This site asks an antibody to solve two chemical problems at once. Its helices present leucine, isoleucine and valine side chains, which are favorable to bury, but among and around them lie lysines, arginines and glutamates, which are costly to take out of water without a polar partner. The target is a putative zinc ribbon domain-containing protein from Methanomicrobiaceae, and the binder is an antibody Fv.

Target sequence: MNEQNEELFCQSCGIRIKSSDEQGTEKDGSKSPHYCSYCYMRGEFLQADITVNEMIELSAVKANKINVMPYDEAKKLNSVVIPGLKRWRE

Starting design: VH: QVHLVQSGAEVKKPGASVKVSCKASGYSFTDNLMHWVRQAPGQRLEWMGWIAPDDGQTRYSQKFQDRVTITRDTSASTAYMELSSLRSEDTAVYYCALLVPGYDDTFDYIWGQGTMVTVSS VL: DIVMTQSPDSLAVSLGERATINCKSSQNLFNDLVKDSALAWYQQKPGQPPKLLFYWVSTRMSGVPDRFSGSGSGTDFTLTISSLQAEDVAVYYCHQFYKLPYTFGGGTKVEIK

Computed backbone of the complex, before any changes:
Amino acid sequence: MNEQNEELFCQSCGIRIKSSDEQGTEKDGSKSPHYCSYCYMRGEFLQADITVNEMIELSAVKANKINVMPYDEAKKLNSVVIPGLKRWRE
Amino acid sequence: QVHLVQSGAEVKKPGASVKVSCKASGYSFTDNLMHWVRQAPGQRLEWMGWIAPDDGQTRYSQKFQDRVTITRDTSASTAYMELSSLRSEDTAVYYCALLVPGYDDTFDYIWGQGTMVTVSS
Amino acid sequence: DIVMTQSPDSLAVSLGERATINCKSSQNLFNDLVKDSALAWYQQKPGQPPKLLFYWVSTRMSGVPDRFSGSGSGTDFTLTISSLQAEDVAVYYCHQFYKLPYTFGGGTKVEIK
Repeated sequence: MNEQNEELFCQSCGIRIKSSDEQGTEKDGSKSPHYCSYCYMRGEFLQADITVNEMIELSAVKANKINVMPYDEAKKLNSVVIPGLKRWRE
Repeated sequence: QVHLVQSGAEVKKPGASVKVSCKASGYSFTDNLMHWVRQAPGQRLEWMGWIAPDDGQTRYSQKFQDRVTITRDTSASTAYMELSSLRSEDTAVYYCALLVPGYDDTFDYIWGQGTMVTVSS
Repeated sequence: DIVMTQSPDSLAVSLGERATINCKSSQNLFNDLVKDSALAWYQQKPGQPPKLLFYWVSTRMSGVPDRFSGSGSGTDFTLTISSLQAEDVAVYYCHQFYKLPYTFGGGTKVEIK
């Protein structure tokens, strides 16, 4: 019926959500359409009190640790991307 | 492949409105901000605003805020820029642009092909 | 608004020679988190949309030839083409993404002498 892209980018940290296992969950346990499991479970952000700048750095640290991108490169990209994501835009 | 395809050229009279469409394909439309930028002939690029396609939130340049409306139809993966009360100085090519981020994929900044809007009496 | 001023307005350079394009911002573009300036360079050929060459001054986009380089800091920035090729004939724009509204320079038209 539809050719939908099931891959999403987390609207909190910017990572690509490659599978339903990486999706966060809403309060009722259903899969989040917006957020990854590292950021959002059962309708709440796991690190609810962090700032956008802290998320930019945290996501860059993660990208580097899993060998996706060097830390400084990830921070440059995240600084353009993350402030515009749903969680952080005002 | 990610593509942004814009609607065709328009000729308008002063005082009219124009609505330019921008359809995204090959990528999830709702994941990133879509920007609108225009360029009058021989002039610099001029940022007009952005839309977050997932919830429709917008930000406009103060210069255009009274005359521009940016909207989207997520089921059609399409954004729209409407500029009202057209003047001859609004003659320009209008572009949409989208950042396609991806830790695993090639990073890219995608522009539509542009839509020429001519305002003449 | 942040005013972006480019010089020269046009530049004629022989094939294989160096082309140097300058850009000055009316405000410092330095971002404390990134430790770099929120400055980009675009290339635009006739009838085409702009193509991003660099962001954060010198961070090269994929597919941009090594003969291009971006440099500068604070308010003064430079795009350099070390050995001009025929396909480099275009108008080049600097662009600040430091704060809204984002703004562009007036452009520098590069031509073969």

The prefixes H: and L: mark the binder's heavy and light chains, and residues without a prefix belong to the target. Numbering runs sequentially along each chain and follows no antibody scheme. Every structure and ranking here comes from computation, and no affinity has been measured. A script chooses the swaps, and each trial is compared with the parent sequence, meaning the best design so far.

Trial 1 makes the swap H:D105Q in CDR-H3, and the design ranks lower. The aspartate has no steady target contact, and the glutamine only grazes E7. Neighboring H:D104 gains a salt bridge to R16, so the contacts do not explain the decline. The swap is dropped.

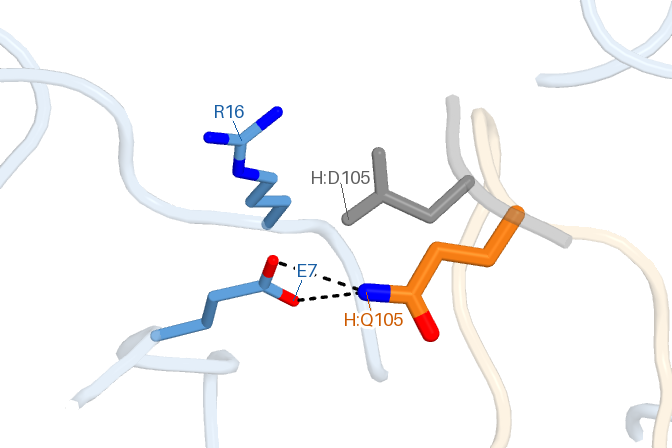
H:D105Q near E7 and R16, with the old side chain gray, the new one orange and target residues blue, as in all the close-ups. In every panel, a dashed line is a polar contact in that particular model; the text follows the consensus of the predictions, so the two can differ.

In trial 2, H:Q57K in CDR-H2 leaves the ranking about the same. The glutamine lies against R89 and hydrogen bonds to it and to the backbone of E90, whereas lysine merely brushes both. Those bonds apparently add little net benefit, as is common where water can stand in for a partner. The parent sequence is unchanged.

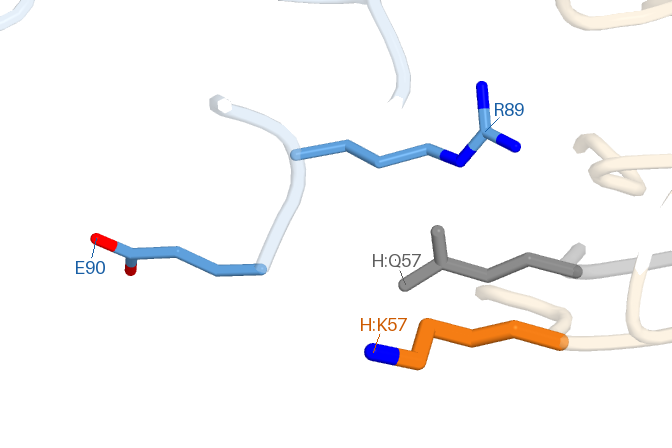
H:Q57K beside target residues R89 and E90.

Trial 3, H:D104G in CDR-H3, also ranks level with the parent sequence and is not kept. An aspartate with no lasting partner becomes a glycine that skims V68, while H:W50 comes to rest on R89. This side chain seems dispensable here.

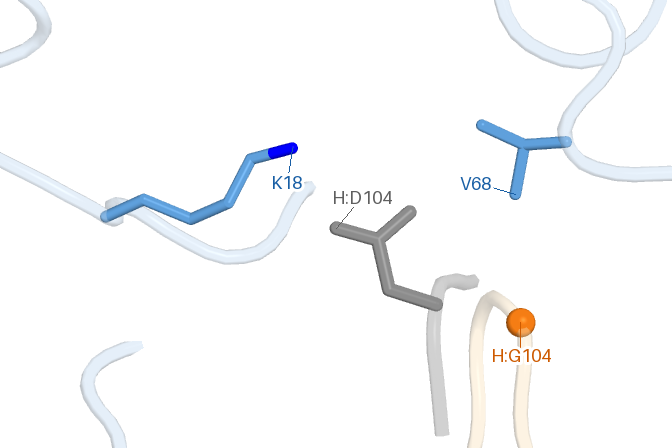
H:D104G with target residues K18 and V68.

With L:V34F in CDR-L1, trial 4 ranks far worse. The valine sits against K76, but the variant cannot be placed reliably on the target, so there are no new contacts to read. One possibility is that a phenyl ring needs more room than this position offers. Valine stays.

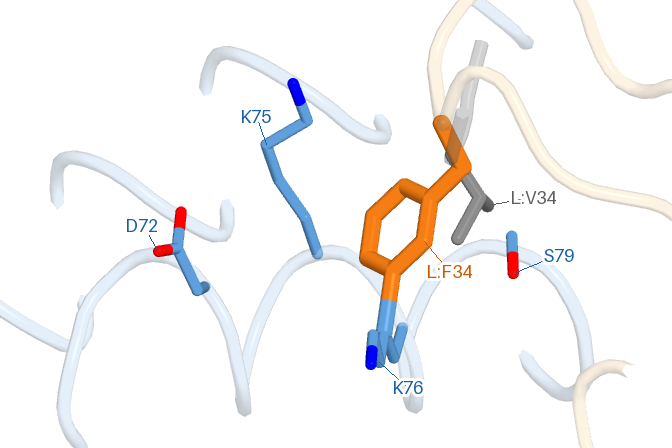
L:V34F among target residues D72, K75, K76 and S79.

Trial 5 changes the adjacent residue with L:L33N, and predicted affinity falls. Leucine nestles against N53, I56, E57 and K75. Asparagine keeps the backbone hydrogen bond to K75 but packs only against N53. Charged side chains such as glutamate and lysine have nonpolar stems, and together with I56 these probably form a surface that a small amide covers poorly. The swap is discarded.

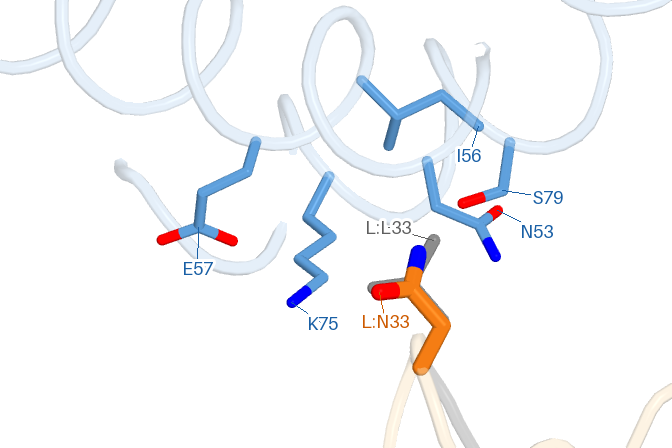
L:L33N facing target residues N53, I56, E57, K75 and S79.

Trial 6 brings H:S28T to CDR-H1, with no real change in rank. Serine grazes E7, and threonine grazes E7 and L8. Although H:W50 again settles on R89, the extra methyl group appears to find little to do at this edge of the interface, and serine is retained.

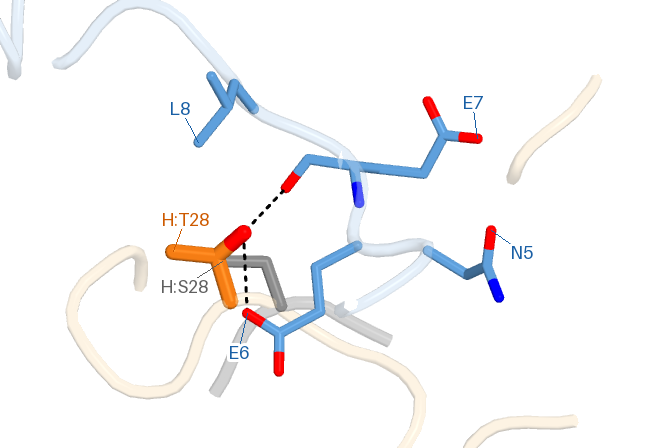
H:S28T alongside target residues N5, E6, E7 and L8.

In trial 7, L:L33F ranks higher. Phenylalanine meets the same residues as leucine, N53, I56, E57 and K75, and preserves the backbone hydrogen bond to K75. Since the partners are unchanged, the likely difference is how fully the broad ring covers them. That reading fits the order at this position, with asparagine below leucine and leucine below phenylalanine. L:F33 joins the parent sequence.

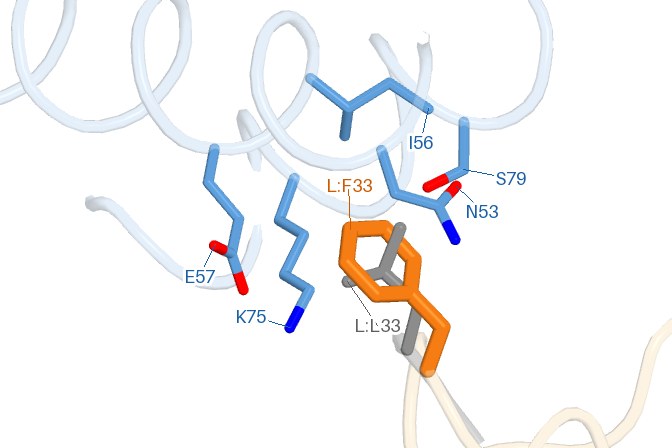
L:L33F facing target residues N53, I56, E57, K75 and S79.

Trial 8 combines H:Q57A/H:P101F/L:F33H/L:V34W, and predicted affinity falls sharply. In the parent sequence, H:P101 rests on F9 and V81, L:F33 covers its helical patch, and H:Q57 and L:V34 make only glancing contacts. The variant has no dependable placement. A bulky ring replacing L:V34 recalls trial 4, but any of the swaps could contribute, and none is kept.

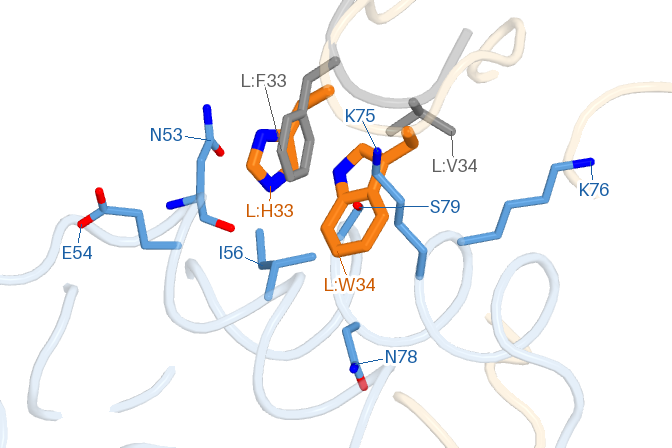
L:F33H/L:V34W laid onto the earlier design's pose, near target residues including N53, I56, K75 and K76.

Trial 9, H:D31Y/H:L33K/H:D54E/L:F97Y, likewise ranks far lower. Beforehand, the backbone of H:D31 hydrogen bonds to Q11, H:L33 lies on G84, H:D54 forms salt bridges with K86 and R89, and L:F97 in CDR-L3 brushes V80. Afterward, the model finds no convincing arrangement of the complex. A new lysine near the target's basic residues could be unfavorable, but this trial cannot separate the causes. The parent sequence stands.

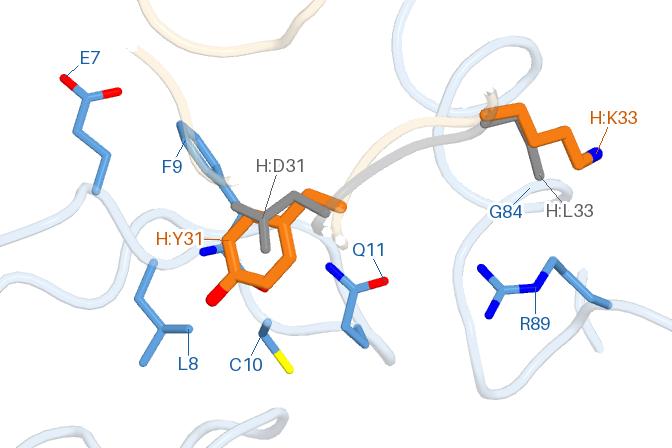
H:D31Y/H:L33K laid onto the earlier design's pose, near target residues including F9, Q11, G84 and R89.

Trial 10 makes H:R59K/H:L99S/H:D104S/L:T59L and comes out about even. H:K59 skims E90 just as the arginine does. The serines give up the packing of H:L99 on V81 and the salt bridge that H:D104 makes with R16 in this parent sequence. Meanwhile L:L59 in CDR-L2 lies against E73 and K76, where threonine hardly reaches K76. Gains and losses may cancel, or each may be small. The set is not adopted.

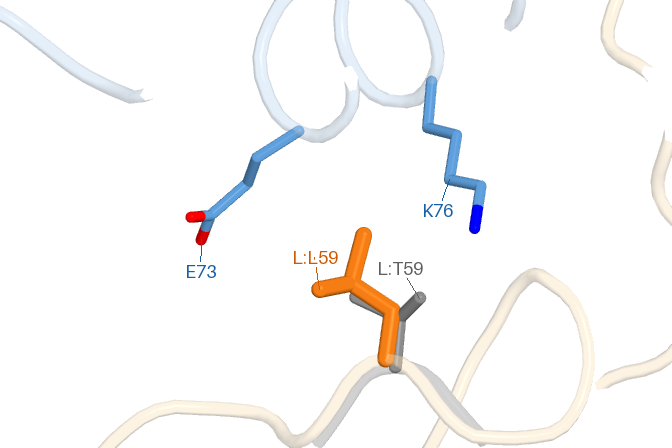
L:T59L beside target residues E73 and K76.

In trial 11, H:Y103V in CDR-H3 leaves predicted affinity roughly unchanged. Tyrosine contacts I15, A63 and V68 and hydrogen bonds to S59, while valine leans on R16 instead. Such different contacts at a similar rank suggest that this loop has more than one comparable way to lie on the target. The parent sequence keeps its tyrosine.

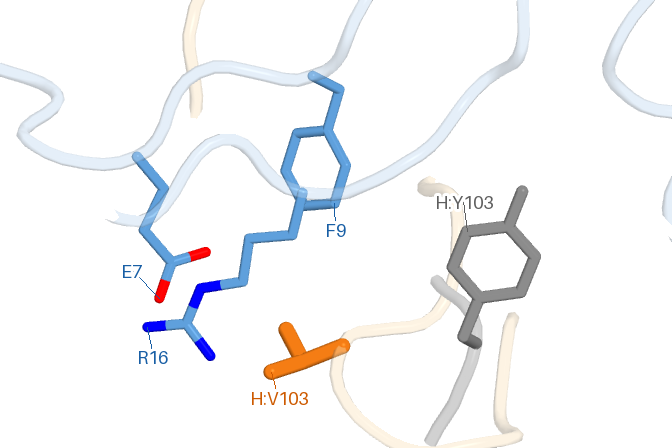
H:Y103V near target residues E7, F9 and R16, with the old binder laid onto the new pose.

Trial 12 puts H:P101R into the same loop, and predicted affinity rises. Proline packs against F9 and V81; arginine keeps the F9 contact and hydrogen bonds to the backbone of G14. Around it, the backbone of H:G102 gains a hydrogen bond to R16, H:D105 gains a salt bridge to R16, and L:Y55 meets K76. Arginine offers a long stem for packing and a tip that donates hydrogen bonds, and removing proline may also let the loop rearrange. H:R101 is carried forward.

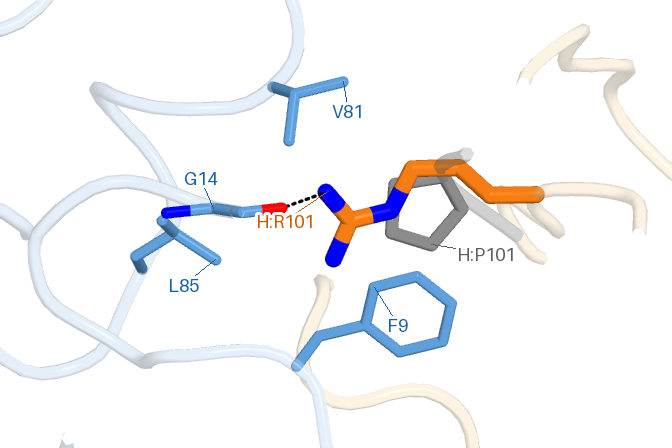
H:P101R among target residues F9, G14, V81 and L85.

Trial 13, H:D105N, ranks about the same as this new parent sequence and is set aside. Asparagine still rests on V68 but, being neutral, loses the salt bridge to R16. Elsewhere, H:N32 gains packing on G84 and H:F107 on V80 and V81, while H:Q57 loses its hydrogen bond to R89 and L:Y55 loses its K76 contact and its bond to the L77 backbone. The salt bridge seems either modest in value or offset by these shifts.

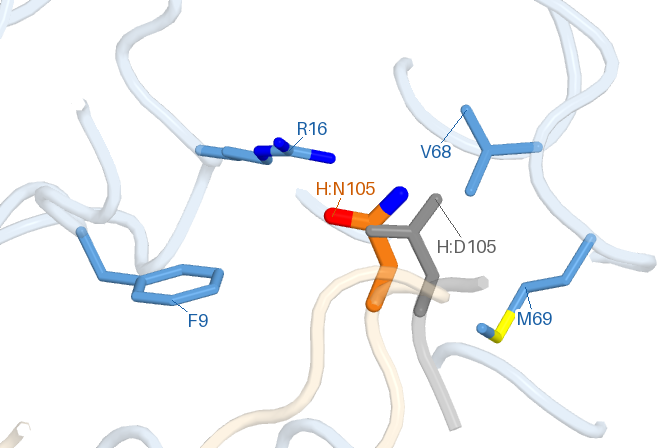
H:D105N with target residues F9, R16, V68 and M69.

The ranking holds steady again for trial 14, H:D54E in CDR-H2. Both acids form a salt bridge with R89. The longer glutamate also reaches the target's H34, and L:Y55 loses its packing on L77. Either length appears acceptable, which makes this swap an unlikely sole cause of the result in trial 9, although the parent sequence has since changed. Aspartate remains.

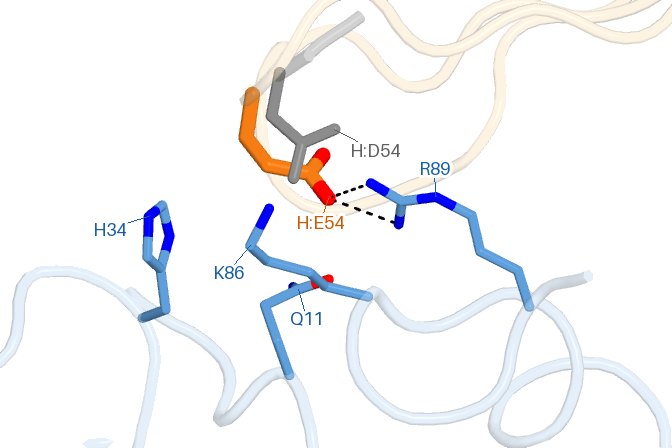
H:D54E near target residues Q11, H34, K86 and R89.

Trial 15 applies H:G26D/H:S28P/L:D36L/L:Y55T, and the design ranks much worse. In CDR-H1, the backbone hydrogen bond from H:G26 to Q4 disappears, and H:P28, like the serine, only skirts the target. L:L36 still lies on K76 but cannot reproduce the aspartate's salt bridge. The framework residue L:Y55 covers K76, L77 and V80 and hydrogen bonds to the L77 backbone, whereas threonine has no stable contact. L:W56 picks up S79, and H:D105 leaves V68. The light-chain losses are a plausible cause, though no swap is isolated, and all are dropped.

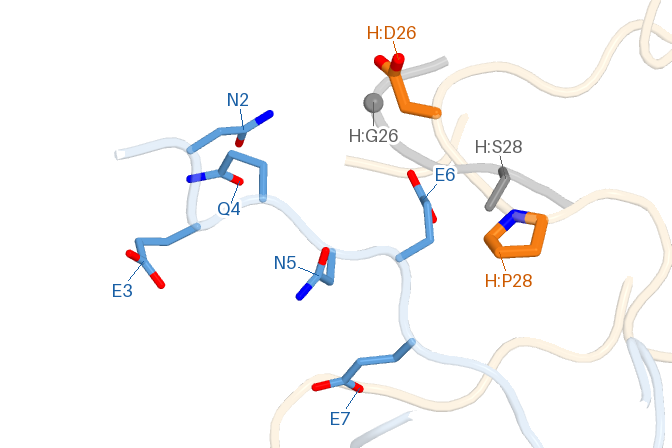
H:G26D/H:S28P alongside the target stretch from N2 to E7.

In trial 16, H:G102Y in CDR-H3 makes little difference to the rank. The glycine's backbone hydrogen bond to R16 is lost, and tyrosine finds no steady partner. The position seems to have room for a large side chain, perhaps because it faces solvent. The swap is not retained.

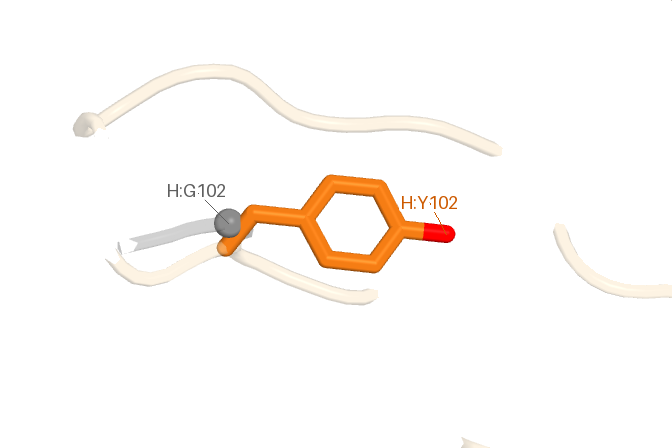
H:G102Y, with no target residue close enough to be drawn.

Trial 17 combines H:D55Q/H:G102H/H:Y103V/H:D105Q and ranks better. H:Q55 gives up the aspartate's salt bridges to K86 and R89 and only brushes K86. H:H102 grazes F9 and lacks the glycine's backbone bond to R16, but H:V103 now makes such a bond and packs against E7 and R16, where tyrosine meets only E7. H:Q105 trades the salt bridge with R16 for a hydrogen bond to that residue's backbone, and its packing extends from V68 to F9 and R16. Elsewhere, the backbones of H:T30 and H:D31 bond to R89 and H:N32 settles on G84, while H:W50 and H:Q57 lose contacts with R89 and H:R59 loses its bond to E90.

Recall that H:D105Q alone ranks lower and H:Y103V alone ranks level, both in parent sequences without H:R101. Their value may depend on the surrounding loop, and the credit here belongs to the group. All four swaps enter the parent sequence.

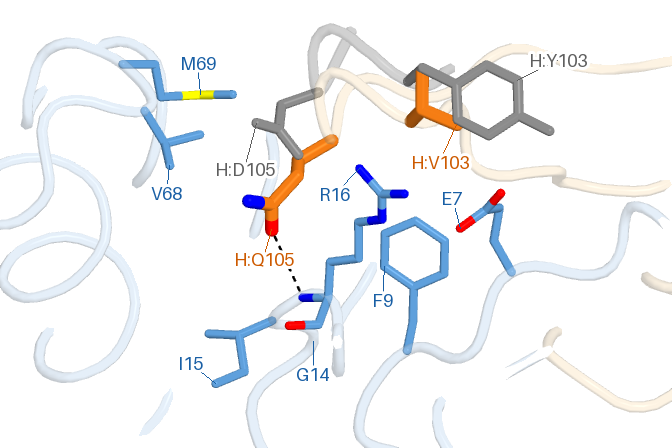
H:Y103V/H:D105Q among target residues including E7, F9, R16 and V68.

Trial 18 makes the framework swap L:Y55W, and predicted affinity falls steeply. Tryptophan lies on L77 and V80 just as tyrosine does, so the local contacts do not explain the result. The changes appear in the heavy chain, where the backbones of H:T30 and H:D31 lose their bonds to R89 and H:D31 also loses its bond to Q11. In exchange, H:D31 meets F9, H:Q55 meets K86, and H:Q57 bonds to R89. The larger ring may shift how the whole Fv sits. Tyrosine stays.

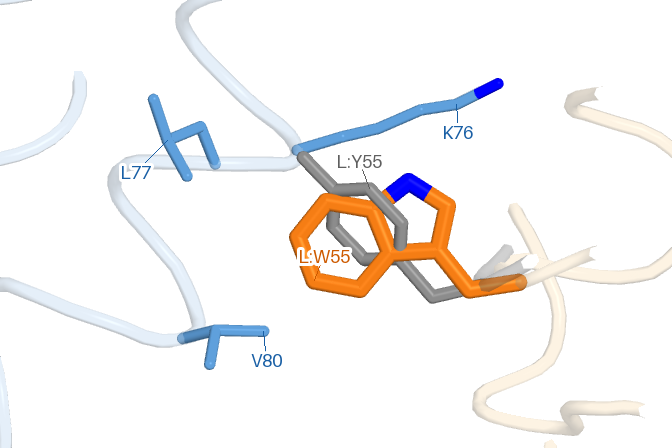
L:Y55W beside target residues K76, L77 and V80.

The best design overall is the one from trial 17. It carries H:D55Q/H:P101R/H:G102H/H:Y103V/H:D105Q/L:L33F, ranks far higher than the start, and has a confidently predicted interface.

Final design: VH: QVHLVQSGAEVKKPGASVKVSCKASGYSFTDNLMHWVRQAPGQRLEWMGWIAPDQGQTRYSQKFQDRVTITRDTSASTAYMELSSLRSEDTAVYYCALLVRHVDQTFDYIWGQGTMVTVSS VL: DIVMTQSPDSLAVSLGERATINCKSSQNLFNDFVKDSALAWYQQKPGQPPKLLFYWVSTRMSGVPDRFSGSGSGTDFTLTISSLQAEDVAVYYCHQFYKLPYTFGGGTKVEIK

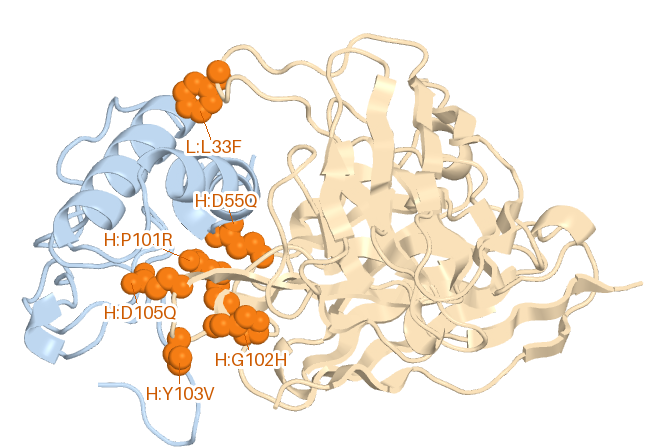
The whole final complex, with the target pale blue, the binder pale orange and the side chains that differ from the start as orange spheres.

On the light chain, the predictions favor closely fitted nonpolar cover for the target's helices. L:F33 is the best of the residues tried against N53, I56, E57 and K75. Beside it, the favored design keeps a compact L:V34, an acidic L:D36 and an aromatic L:W56 around K76, with L:Y55 over L77 and V80.

In CDR-H3, they favor side chains that both pack and hydrogen bond to the target's backbone. H:R101 does so at F9 and G14, and has the support of a single swap. H:Q105 does so at R16, next to H:V103, but these two are favored only as part of their group. H:L99 and H:F107 add nonpolar contact around V81, H:N32 and H:L33 cover G84, and the CDR-H1 backbone bonds to Q11 and R89. The acid at H:D54 pairs with K86 and R89, and glutamate ranks about as well where it is tried alone. Several of these positions are never varied singly, so their roles are inferred from the modelled structure.

The predictions disfavor a small polar residue in place of L:F33, a bulky ring in place of L:V34, and tryptophan in place of L:Y55. They offer little reward for the single swaps tried at H:S28, H:Q57, H:G102 and H:D104. Nor do they demand that every salt bridge be saved, since the highest-ranked design gives some up while gaining packing and backbone hydrogen bonds.